The nanobody in this design run covered a mostly helical surface of the RNA polymerase subunit sigma-70 from Pseudomonadota, where charged and greasy side chains lie close together. All structures and outcomes were computed, so every effect on binding is a prediction, not a measurement.

Target sequence: MKNNDMRKELAQLGGGAHTLAIQILGNSDDAADAVHDAFVKVLARPEGFDRSRGALKPWFLRVVRNRCIDLLRKRPQVAELSDSGYVNSDPIDPGPVPDQYLEIQERDQQLASALTKLSVDQRQIVVLRDYLDLPYAEIADVLGTAPGTVMSRLHRARLALREALGGSDDE

Starting nanobody: QVQLQESGGGLVQAGGSLRLSCAASGSVTSRSDMGWYRQAPGKQREFVAISYDDGAYYAGSVKGRFTISRDNAKNTVYLQMNSLEPEDTAVYYCNVRRRFSEYWGQGTQVTVSA

Predicted starting complex, target first:
Amino acid sequence: MKNNDMRKELAQLGGGAHTLAIQILGNSDDAADAVHDAFVKVLARPEGFDRSRGALKPWFLRVVRNRCIDLLRKRPQVAELSDSGYVNSDPIDPGPVPDQYLEIQERDQQLASALTKLSVDQRQIVVLRDYLDLPYAEIADVLGTAPGTVMSRLHRARLALREALGGSDDE
Amino acid sequence: QVQLQESGGGLVQAGGSLRLSCAASGSVTSRSDMGWYRQAPGKQREFVAISYDDGAYYAGSVKGRFTISRDNAKNTVYLQMNSLEPEDTAVYYCNVRRRFSEYWGQGTQVTVSA
Repeated sequence: MKNNDMRKELAQLGGGAHTLAIQILGNSDDAADAVHDAFVKVLARPEGFDRSRGALKPWFLRVVRNRCIDLLRKRPQVAELSDSGYVNSDPIDPGPVPDQYLEIQERDQQLASALTKLSVDQRQIVVLRDYLDLPYAEIADVLGTAPGTVMSRLHRARLALREALGGSDDE
Repeated sequence: QVQLQESGGGLVQAGGSLRLSCAASGSVTSRSDMGWYRQAPGKQREFVAISYDDGAYYAGSVKGRFTISRDNAKNTVYLQMNSLEPEDTAVYYCNVRRRFSEYWGQGTQVTVSA
């Protein structure tokens, strides 16, 4: 793979990678750091990606995800802190026109709040499918799991998200 | 704005077959997940099957007996139900998910007599 082509593909993946990282880390600055670390790591060793084994997008998102998991596990333990280093998972502000911005932010806030009620595993899979629009096979690559496992986990995550959004409808 | 129209329900004897159809109109894409749920009298609505990308996923109770298929050109999902049993009696609902949005049809009654 030509290094210039890889740089172009990776640049297009930054926004989606940041969105995924927020779902794991719950903090926009930590998510940006994780994505930046992943960019630096991949570009320093581009031969680490093997296109014969899959597409760059799910592979890079897996690198980002693994970095996020490492960062989450290394957070200081504070037994008395009620919010335990978790922060509101509000989506990144995209910067649209003001009336569009307010409407988008409200819907994103409701969705972000509902997503915090899901497990980290459930948040990842529903965001990968319903926000980032990945095919199920690529989601399996990102999560390091079998495609059949993606199907069952996504079904449960969607039910959990529906309950968190609606609060009254059971599936 | 997705509107769903189901058809194909009815009365059938145990061991029989039915084919349900659901035509979607509005903002539906090939990446929309389209599927079926059912609700028996006095029970909660339960998952039956979903069509995604080039594959399908089934509830354990219907796997092997039901087949979901999809015609993306017509935005239509089908549920072929074979070897029907009385416990398959329910109102069957079409479901479409498009990003974080979810849409439901009005339902079609399936009744399986002993």

Residues are numbered sequentially along each chain, without an antibody numbering scheme. Each candidate was made from and compared with the best design so far, called the reference.

At the start, the binder's Asp33 in CDR1 formed salt bridges with the target's Arg129 and Arg158. CDR2 lay over target Pro135, Tyr136 and Met151. In CDR3, Phe100 rested against target Leu111, Asp130, Tyr131 and Leu161, while Glu102 paired with target Arg162.

## Candidate 1: positions 52, 97 and 99

Tyr52Asp in CDR2, with Arg97Tyr and Arg99Gly in CDR3, made the nanobody more likely to bind, by the model. Tyr52 had leaned on target Tyr136 and Met151. In a shifted pose, the smaller Asp52 touched Pro135 and Tyr136, hydrogen-bonded to the Tyr136 backbone and made a backbone hydrogen bond with Arg129.

Tyr97 gave up a salt bridge to target Asp130 but removed a positive charge beside target Arg158, plausibly easing repulsion. Gly99 lost the arginine's hydrogen bond to the target's Tyr131 backbone. No single replacement could be credited, and all three entered the reference.

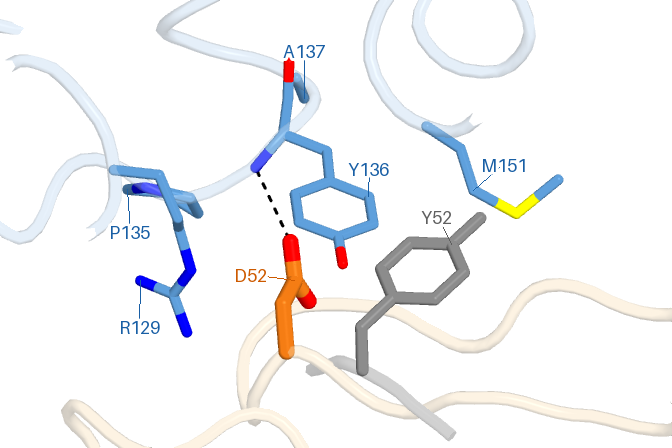
Tyr52Asp near target Arg129, Pro135, Tyr136 and Met151, with the old side chain gray, the new one orange and target residues blue. Throughout, dashed lines are the polar contacts of just the one model drawn; a bond that most other predictions lack is treated as absent in the text.

## Candidate 2: positions 52 and 57

With Asp52Leu and Tyr57Lys in CDR2, predicted binding became far less likely. Leucine's side chain cannot hydrogen-bond, and the link to the target's Tyr136 backbone disappeared as the pose moved. Tyr57 had spanned target Tyr136, Pro147 and Met151, whereas lysine kept only Met151. Either loss could have mattered, and the reference stayed.

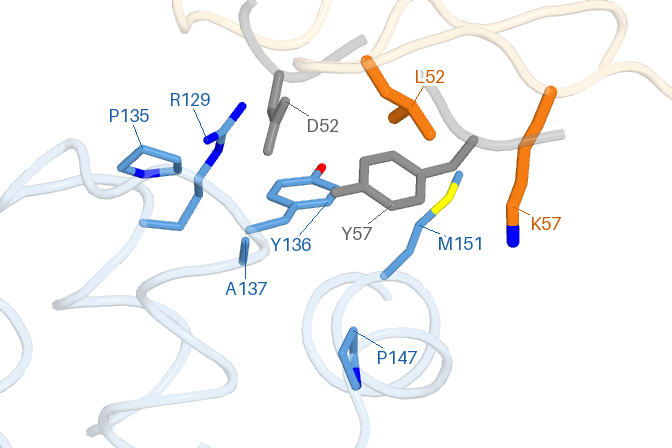
Asp52Leu and Tyr57Lys beside target Pro135, Tyr136, Pro147 and Met151.

## Candidate 3: position 54

Asp54Thr left the modelled chance of binding about the same. This CDR2 aspartate had rested against target Pro135, which threonine only grazed. Neither that contact nor the charge seemed important, and Asp54 remained.

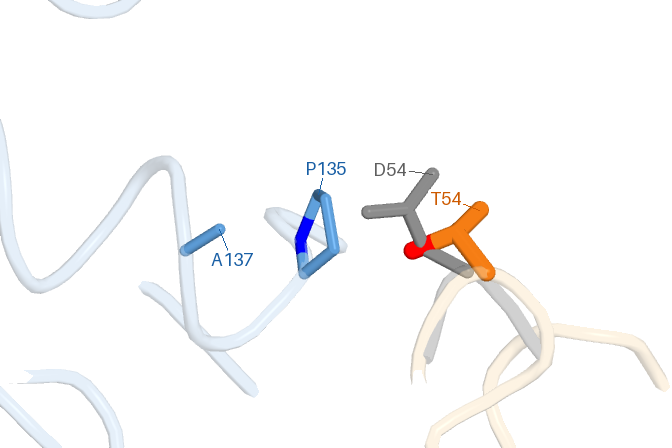
Asp54Thr next to target Pro135 and Ala137.

## Candidate 4: positions 31, 52 and 57

The model judged Arg31Ser, Asp52Ser and Tyr57Trp together less likely to bind. In CDR1, Ser31 traded contact with target Asp133 for a backbone hydrogen bond with Arg129. Ser52 still touched target Tyr136 but lost its hydrogen bonds, and Trp57 missed Pro147. The binder's Asp53 and Asp54 found new polar partners, apparently without making up the difference. The replacements were dropped.

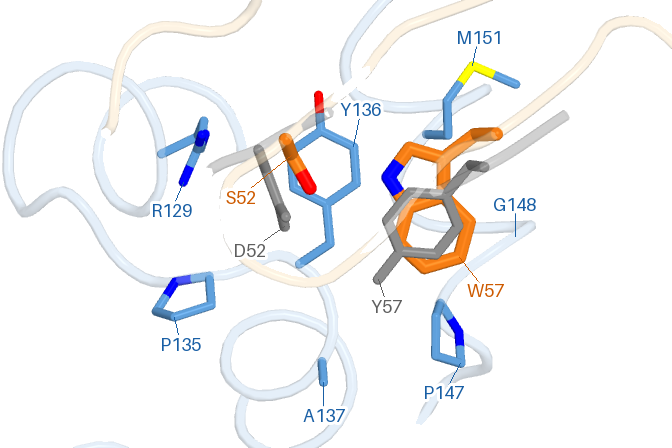
Tyr57Trp and Asp52Ser among target Pro135, Tyr136, Pro147 and Met151.

## Candidate 5: position 101

Ser101Leu in CDR3 was about as likely to bind as the reference, by the model. Neither side chain made lasting contact with the target, so the added greasy surface probably had nothing to bury itself against. Serine stayed.

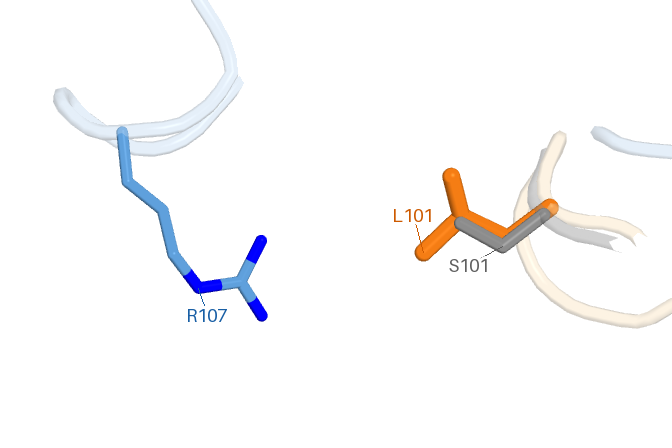
Ser101Leu with target Arg107.

## Candidate 6: positions 31 and 50

Arg31Tyr in CDR1 and Ile50Val in CDR2 gave a design predicted to be more likely to bind. Tyr31 let go of target Asp133 and found no steady partner, while neighboring Ser32 gained a backbone hydrogen bond with target Arg129. Ile50 had touched target Met151, and the shorter valine met Tyr136. A closer fit there was possible, though the two effects could not be separated. This became the reference.

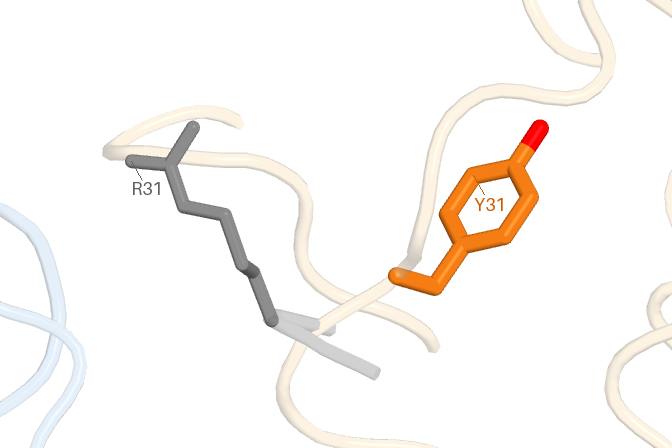
Arg31Tyr, with the old binder laid onto the new pose and no target residue near enough to draw.

## Candidate 7: position 31

Tyr31Ile alone made binding more likely in the model. Neither residue held a steady contact with the target, and the backbone hydrogen bonds from binder Ser32 and Asp52 to target Arg129 vanished. The contacts did not explain the gain. Ile31 was carried forward.

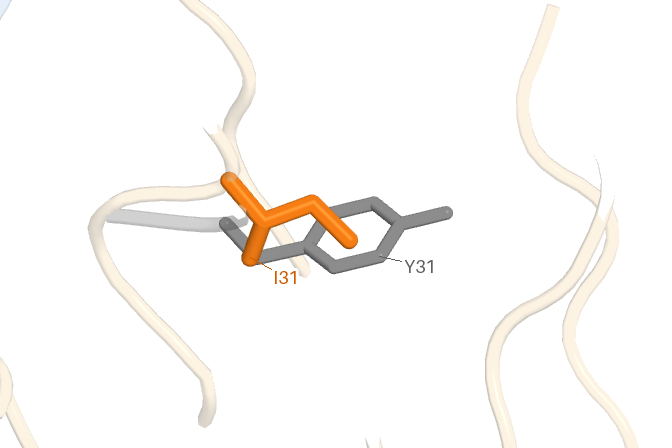
Tyr31Ile, with no target residue within drawing range.

## Candidate 8: positions 50 and 52

Val50Ile and Asp52Tyr restored two starting residues, and the result was far less likely to bind, by the model. Val50 had by then settled against both Tyr136 and Met151 of the target, which isoleucine merely brushed. Tyr52 lost target Pro135 and the hydrogen bond to the Tyr136 backbone. The pose shifted and binder Tyr57 left Tyr136 and Pro147, suggesting that the extra bulk unseated CDR2. Neither reversion was kept.

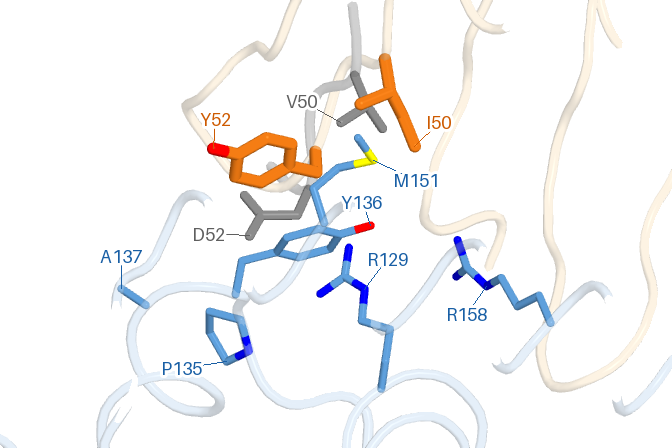
Asp52Tyr and Val50Ile near target Pro135, Tyr136, Met151 and Arg158.

## Candidate 9: positions 52 and 100

Combining Asp52Phe with Phe100Tyr left the nanobody much less likely to bind in the prediction. Phe52 kept only a contact with target Tyr136, and as the pose changed, binder Val50 and Tyr57 came away from that residue. Phe100 had nestled among target Leu111, Val126, Asp130, Tyr131 and Leu161. Tyrosine lost Leu161, perhaps because its hydroxyl suited this largely greasy pocket poorly. The reference held.

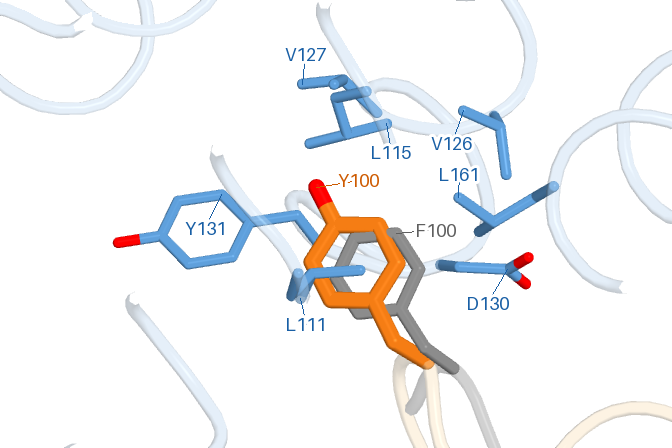
Phe100Tyr among target Leu111, Val126, Asp130, Tyr131 and Leu161.

## Candidate 10: positions 57, 100 and 103

Tyr57Leu, Phe100Ser and Tyr103Glu made modelled binding far less likely. The complex could not be placed reliably, so the new contacts were unknown. The replacements removed the rings that had met target Pro147 and filled the Leu111 pocket, a plausible cause. Tyr103 in CDR3 had only skimmed target Glu171. None was retained.

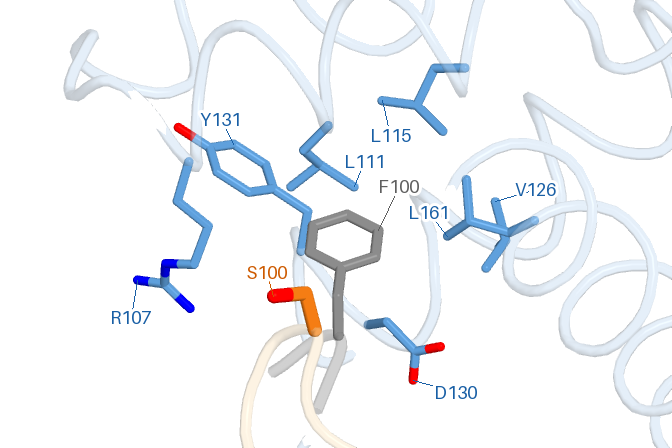
Phe100Ser laid onto the earlier design's pose, near target Leu111, Val126, Tyr131 and Leu161.

## Candidate 11: positions 97 and 100

The candidate carrying Tyr97Asp and Phe100Asn was also far less likely to bind, by the model, and its position on the target was uncertain. Tyr97 had lain along target Arg158. An aspartate might pair with that arginine, but could also repel target Asp130. Asparagine, small and polar, seemed a poor filler for the pocket Phe100 had occupied. Both rings stayed in the reference.

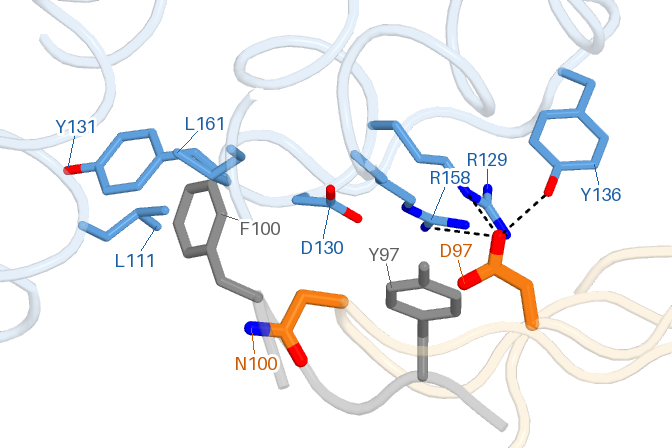
Phe100Asn and Tyr97Asp with target Leu111, Asp130, Tyr131, Arg158 and Leu161.

## Candidate 12: positions 32, 50 and 57

After Ser32Asp, Val50Met and Tyr57Met, the predicted likelihood of binding fell sharply, and no dependable pose emerged. Ser32 in CDR1 had sat at the fringe of target Arg129 and Asp133, mixed company for a new charge. Val50 and Tyr57 had both covered target Tyr136 and Met151, and flexible methionines may have matched that surface poorly. The set was discarded.

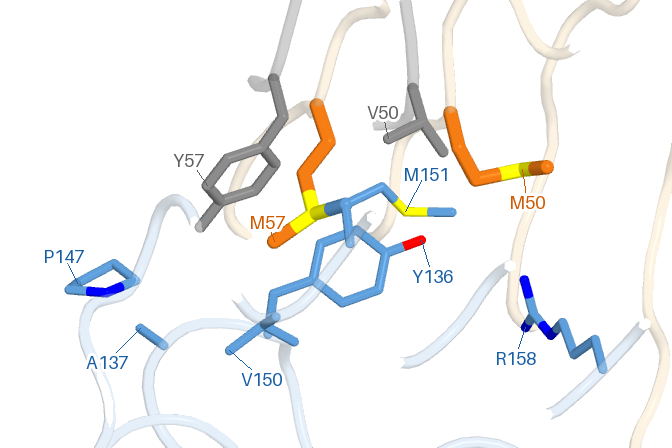
Tyr57Met and Val50Met near target Tyr136, Pro147 and Met151.

## Candidate 13: position 102

On its own, Glu102Tyr made the design less likely to bind, according to the model. Glutamate had formed a salt bridge with target Arg162. Tyrosine instead hydrogen-bonded to target His155 and Arg158 and touched Leu159, while binder Phe100 slipped off Val126. The new contacts apparently did not repay the lost charge pair and the disturbed pocket, so Glu102 remained.

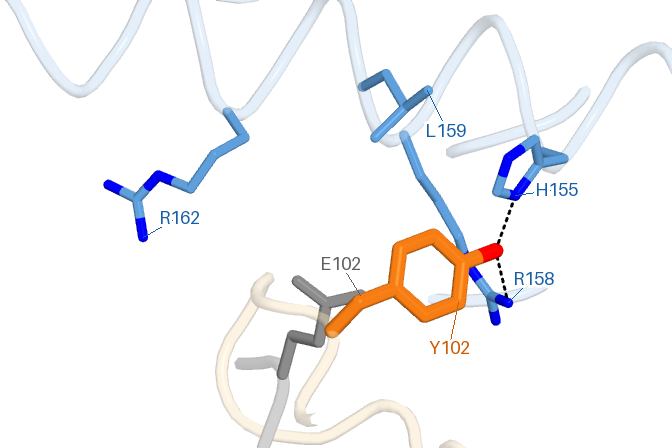
Glu102Tyr beside target His155, Arg158, Leu159 and Arg162.

## Candidate 14: positions 52 and 100

Asp52Glu with Phe100His proved far less likely to bind in the model, which gave no trustworthy arrangement of the pair. Glutamate kept the charge but added a carbon, possibly overshooting the target's Tyr136 backbone. Histidine kept a ring, but a smaller, more polar one for the Leu111 pocket. Neither was adopted.

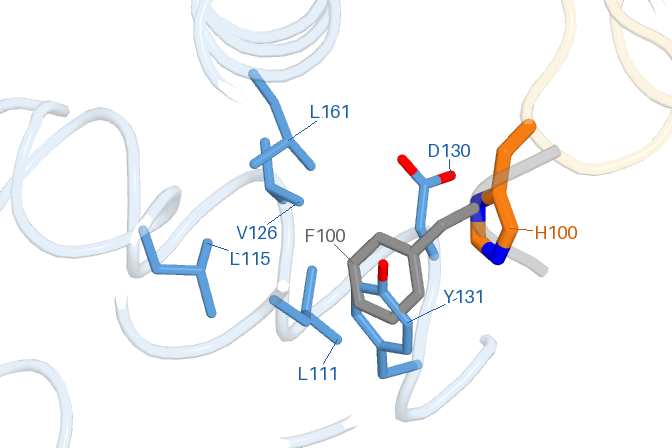
Phe100His among target Leu111, Val126, Tyr131 and Leu161.

## Candidate 15: positions 32, 57 and 103

Ser32Leu, Tyr57Ser and Tyr103His together made predicted binding much less likely, leaving the pose unresolved. Binder residues 32 and 103 had been peripheral, so suspicion fell mostly on Ser57, probably too short to span target Tyr136, Pro147 and Met151. The reference was unchanged.

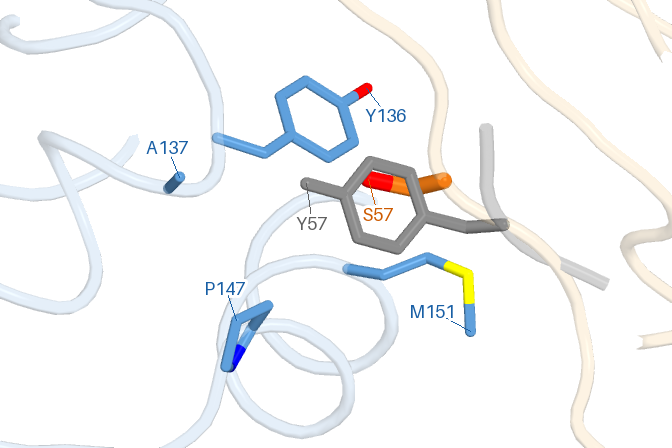
Tyr57Ser with target Tyr136, Pro147 and Met151.

## Candidate 16: positions 52 and 101

By the model, Asp52Lys and Ser101Glu yielded a nanobody far less likely to bind. Lys52 touched target Tyr136 without the hydrogen bond and brought a positive charge toward the Arg129 region. Binder Val50 and Tyr57 lost their hold on Tyr136. Ser101 had just brushed target Asp170, and glutamate found no stable partner, so position 52 seemed the likelier cause. Both were set aside.

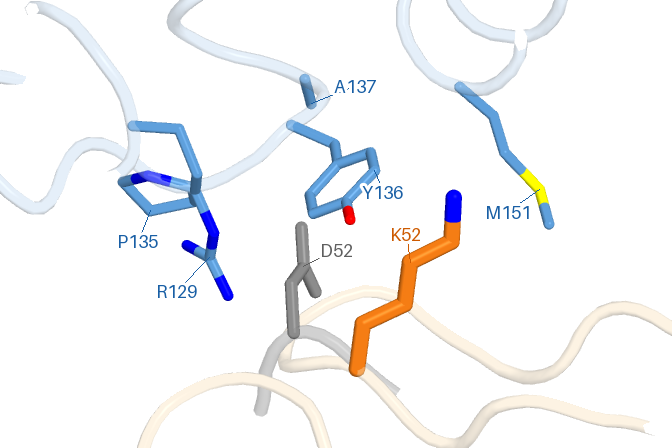
Asp52Lys near target Arg129, Pro135 and Tyr136.

## Candidate 17: positions 57 and 100

Tyr57Phe and Phe100Tyr moved a hydroxyl from one ring to the other, and modelled binding became far less likely. In a shifted pose, Phe57 kept its partners and added target Ala137, Ala140 and Val150. Tyr100, however, left target Leu111, Val126 and Tyr131, and binder Glu102 lost its salt bridge to Arg162. The disruption in CDR3 probably outweighed the wider contact in CDR2, and the reference stood.

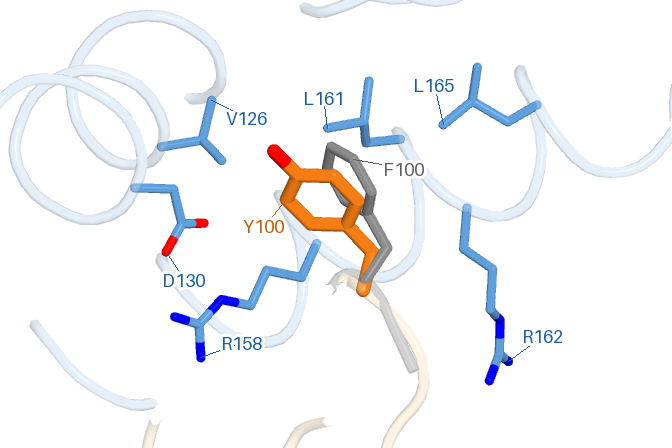
Phe100Tyr near target Asp130, Arg158, Leu161 and Arg162, with the old binder laid onto the new pose.

## What the target wanted

Candidate 7 was the best overall, carrying Arg31Ile, Ile50Val, Tyr52Asp, Arg97Tyr and Arg99Gly. By the model it was far more likely to bind than the starting nanobody, and its interface was predicted with confidence.

Final nanobody: QVQLQESGGGLVQAGGSLRLSCAASGSVTSISDMGWYRQAPGKQREFVAVSDDDGAYYAGSVKGRFTISRDNAKNTVYLQMNSLEPEDTAVYYCNVYRGFSEYWGQGTQVTVSA

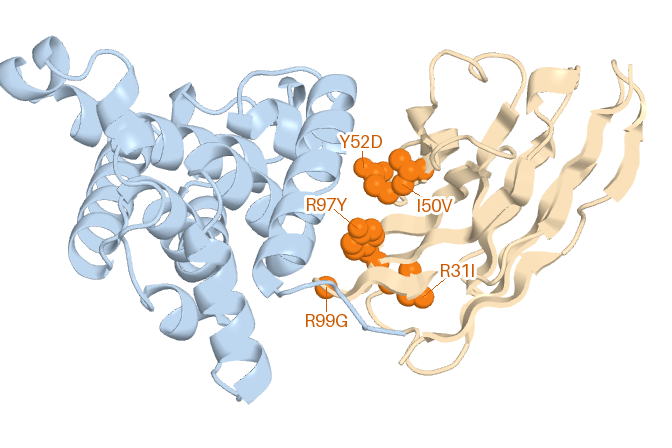
The final complex, with the target pale blue, the binder pale orange and side chains that differ from the start as orange spheres.

The predictions favored a CDR2 fitted around target Pro135, Tyr136, Pro147 and Met151: a compact valine at 50, an aspartate at 52 bonding to the Tyr136 backbone, and a tyrosine at 57. In CDR3 they favored phenylalanine at 100 for the greasy pocket and a neutral tyrosine at 97 beside target Arg158. These preferences came from combined replacements, so each remained an inference.

Acidic side chains met the target's arginines. Glu102, tested alone, was preferred to tyrosine opposite Arg162, while Asp33, never varied, paired with Arg129 and Arg158. In the framework, Tyr37 hydrogen-bonded to target His155 and Phe47 touched Met151. Isoleucine was favored at 31 for reasons the contacts left open, and positions 54 and 101 each tolerated a replacement made alone.

The predictions argued against longer or bulkier residues at 52, giving up the ring at 57, adding polarity at 100, and trading the salt bridge at 102 for a wider spread of contacts.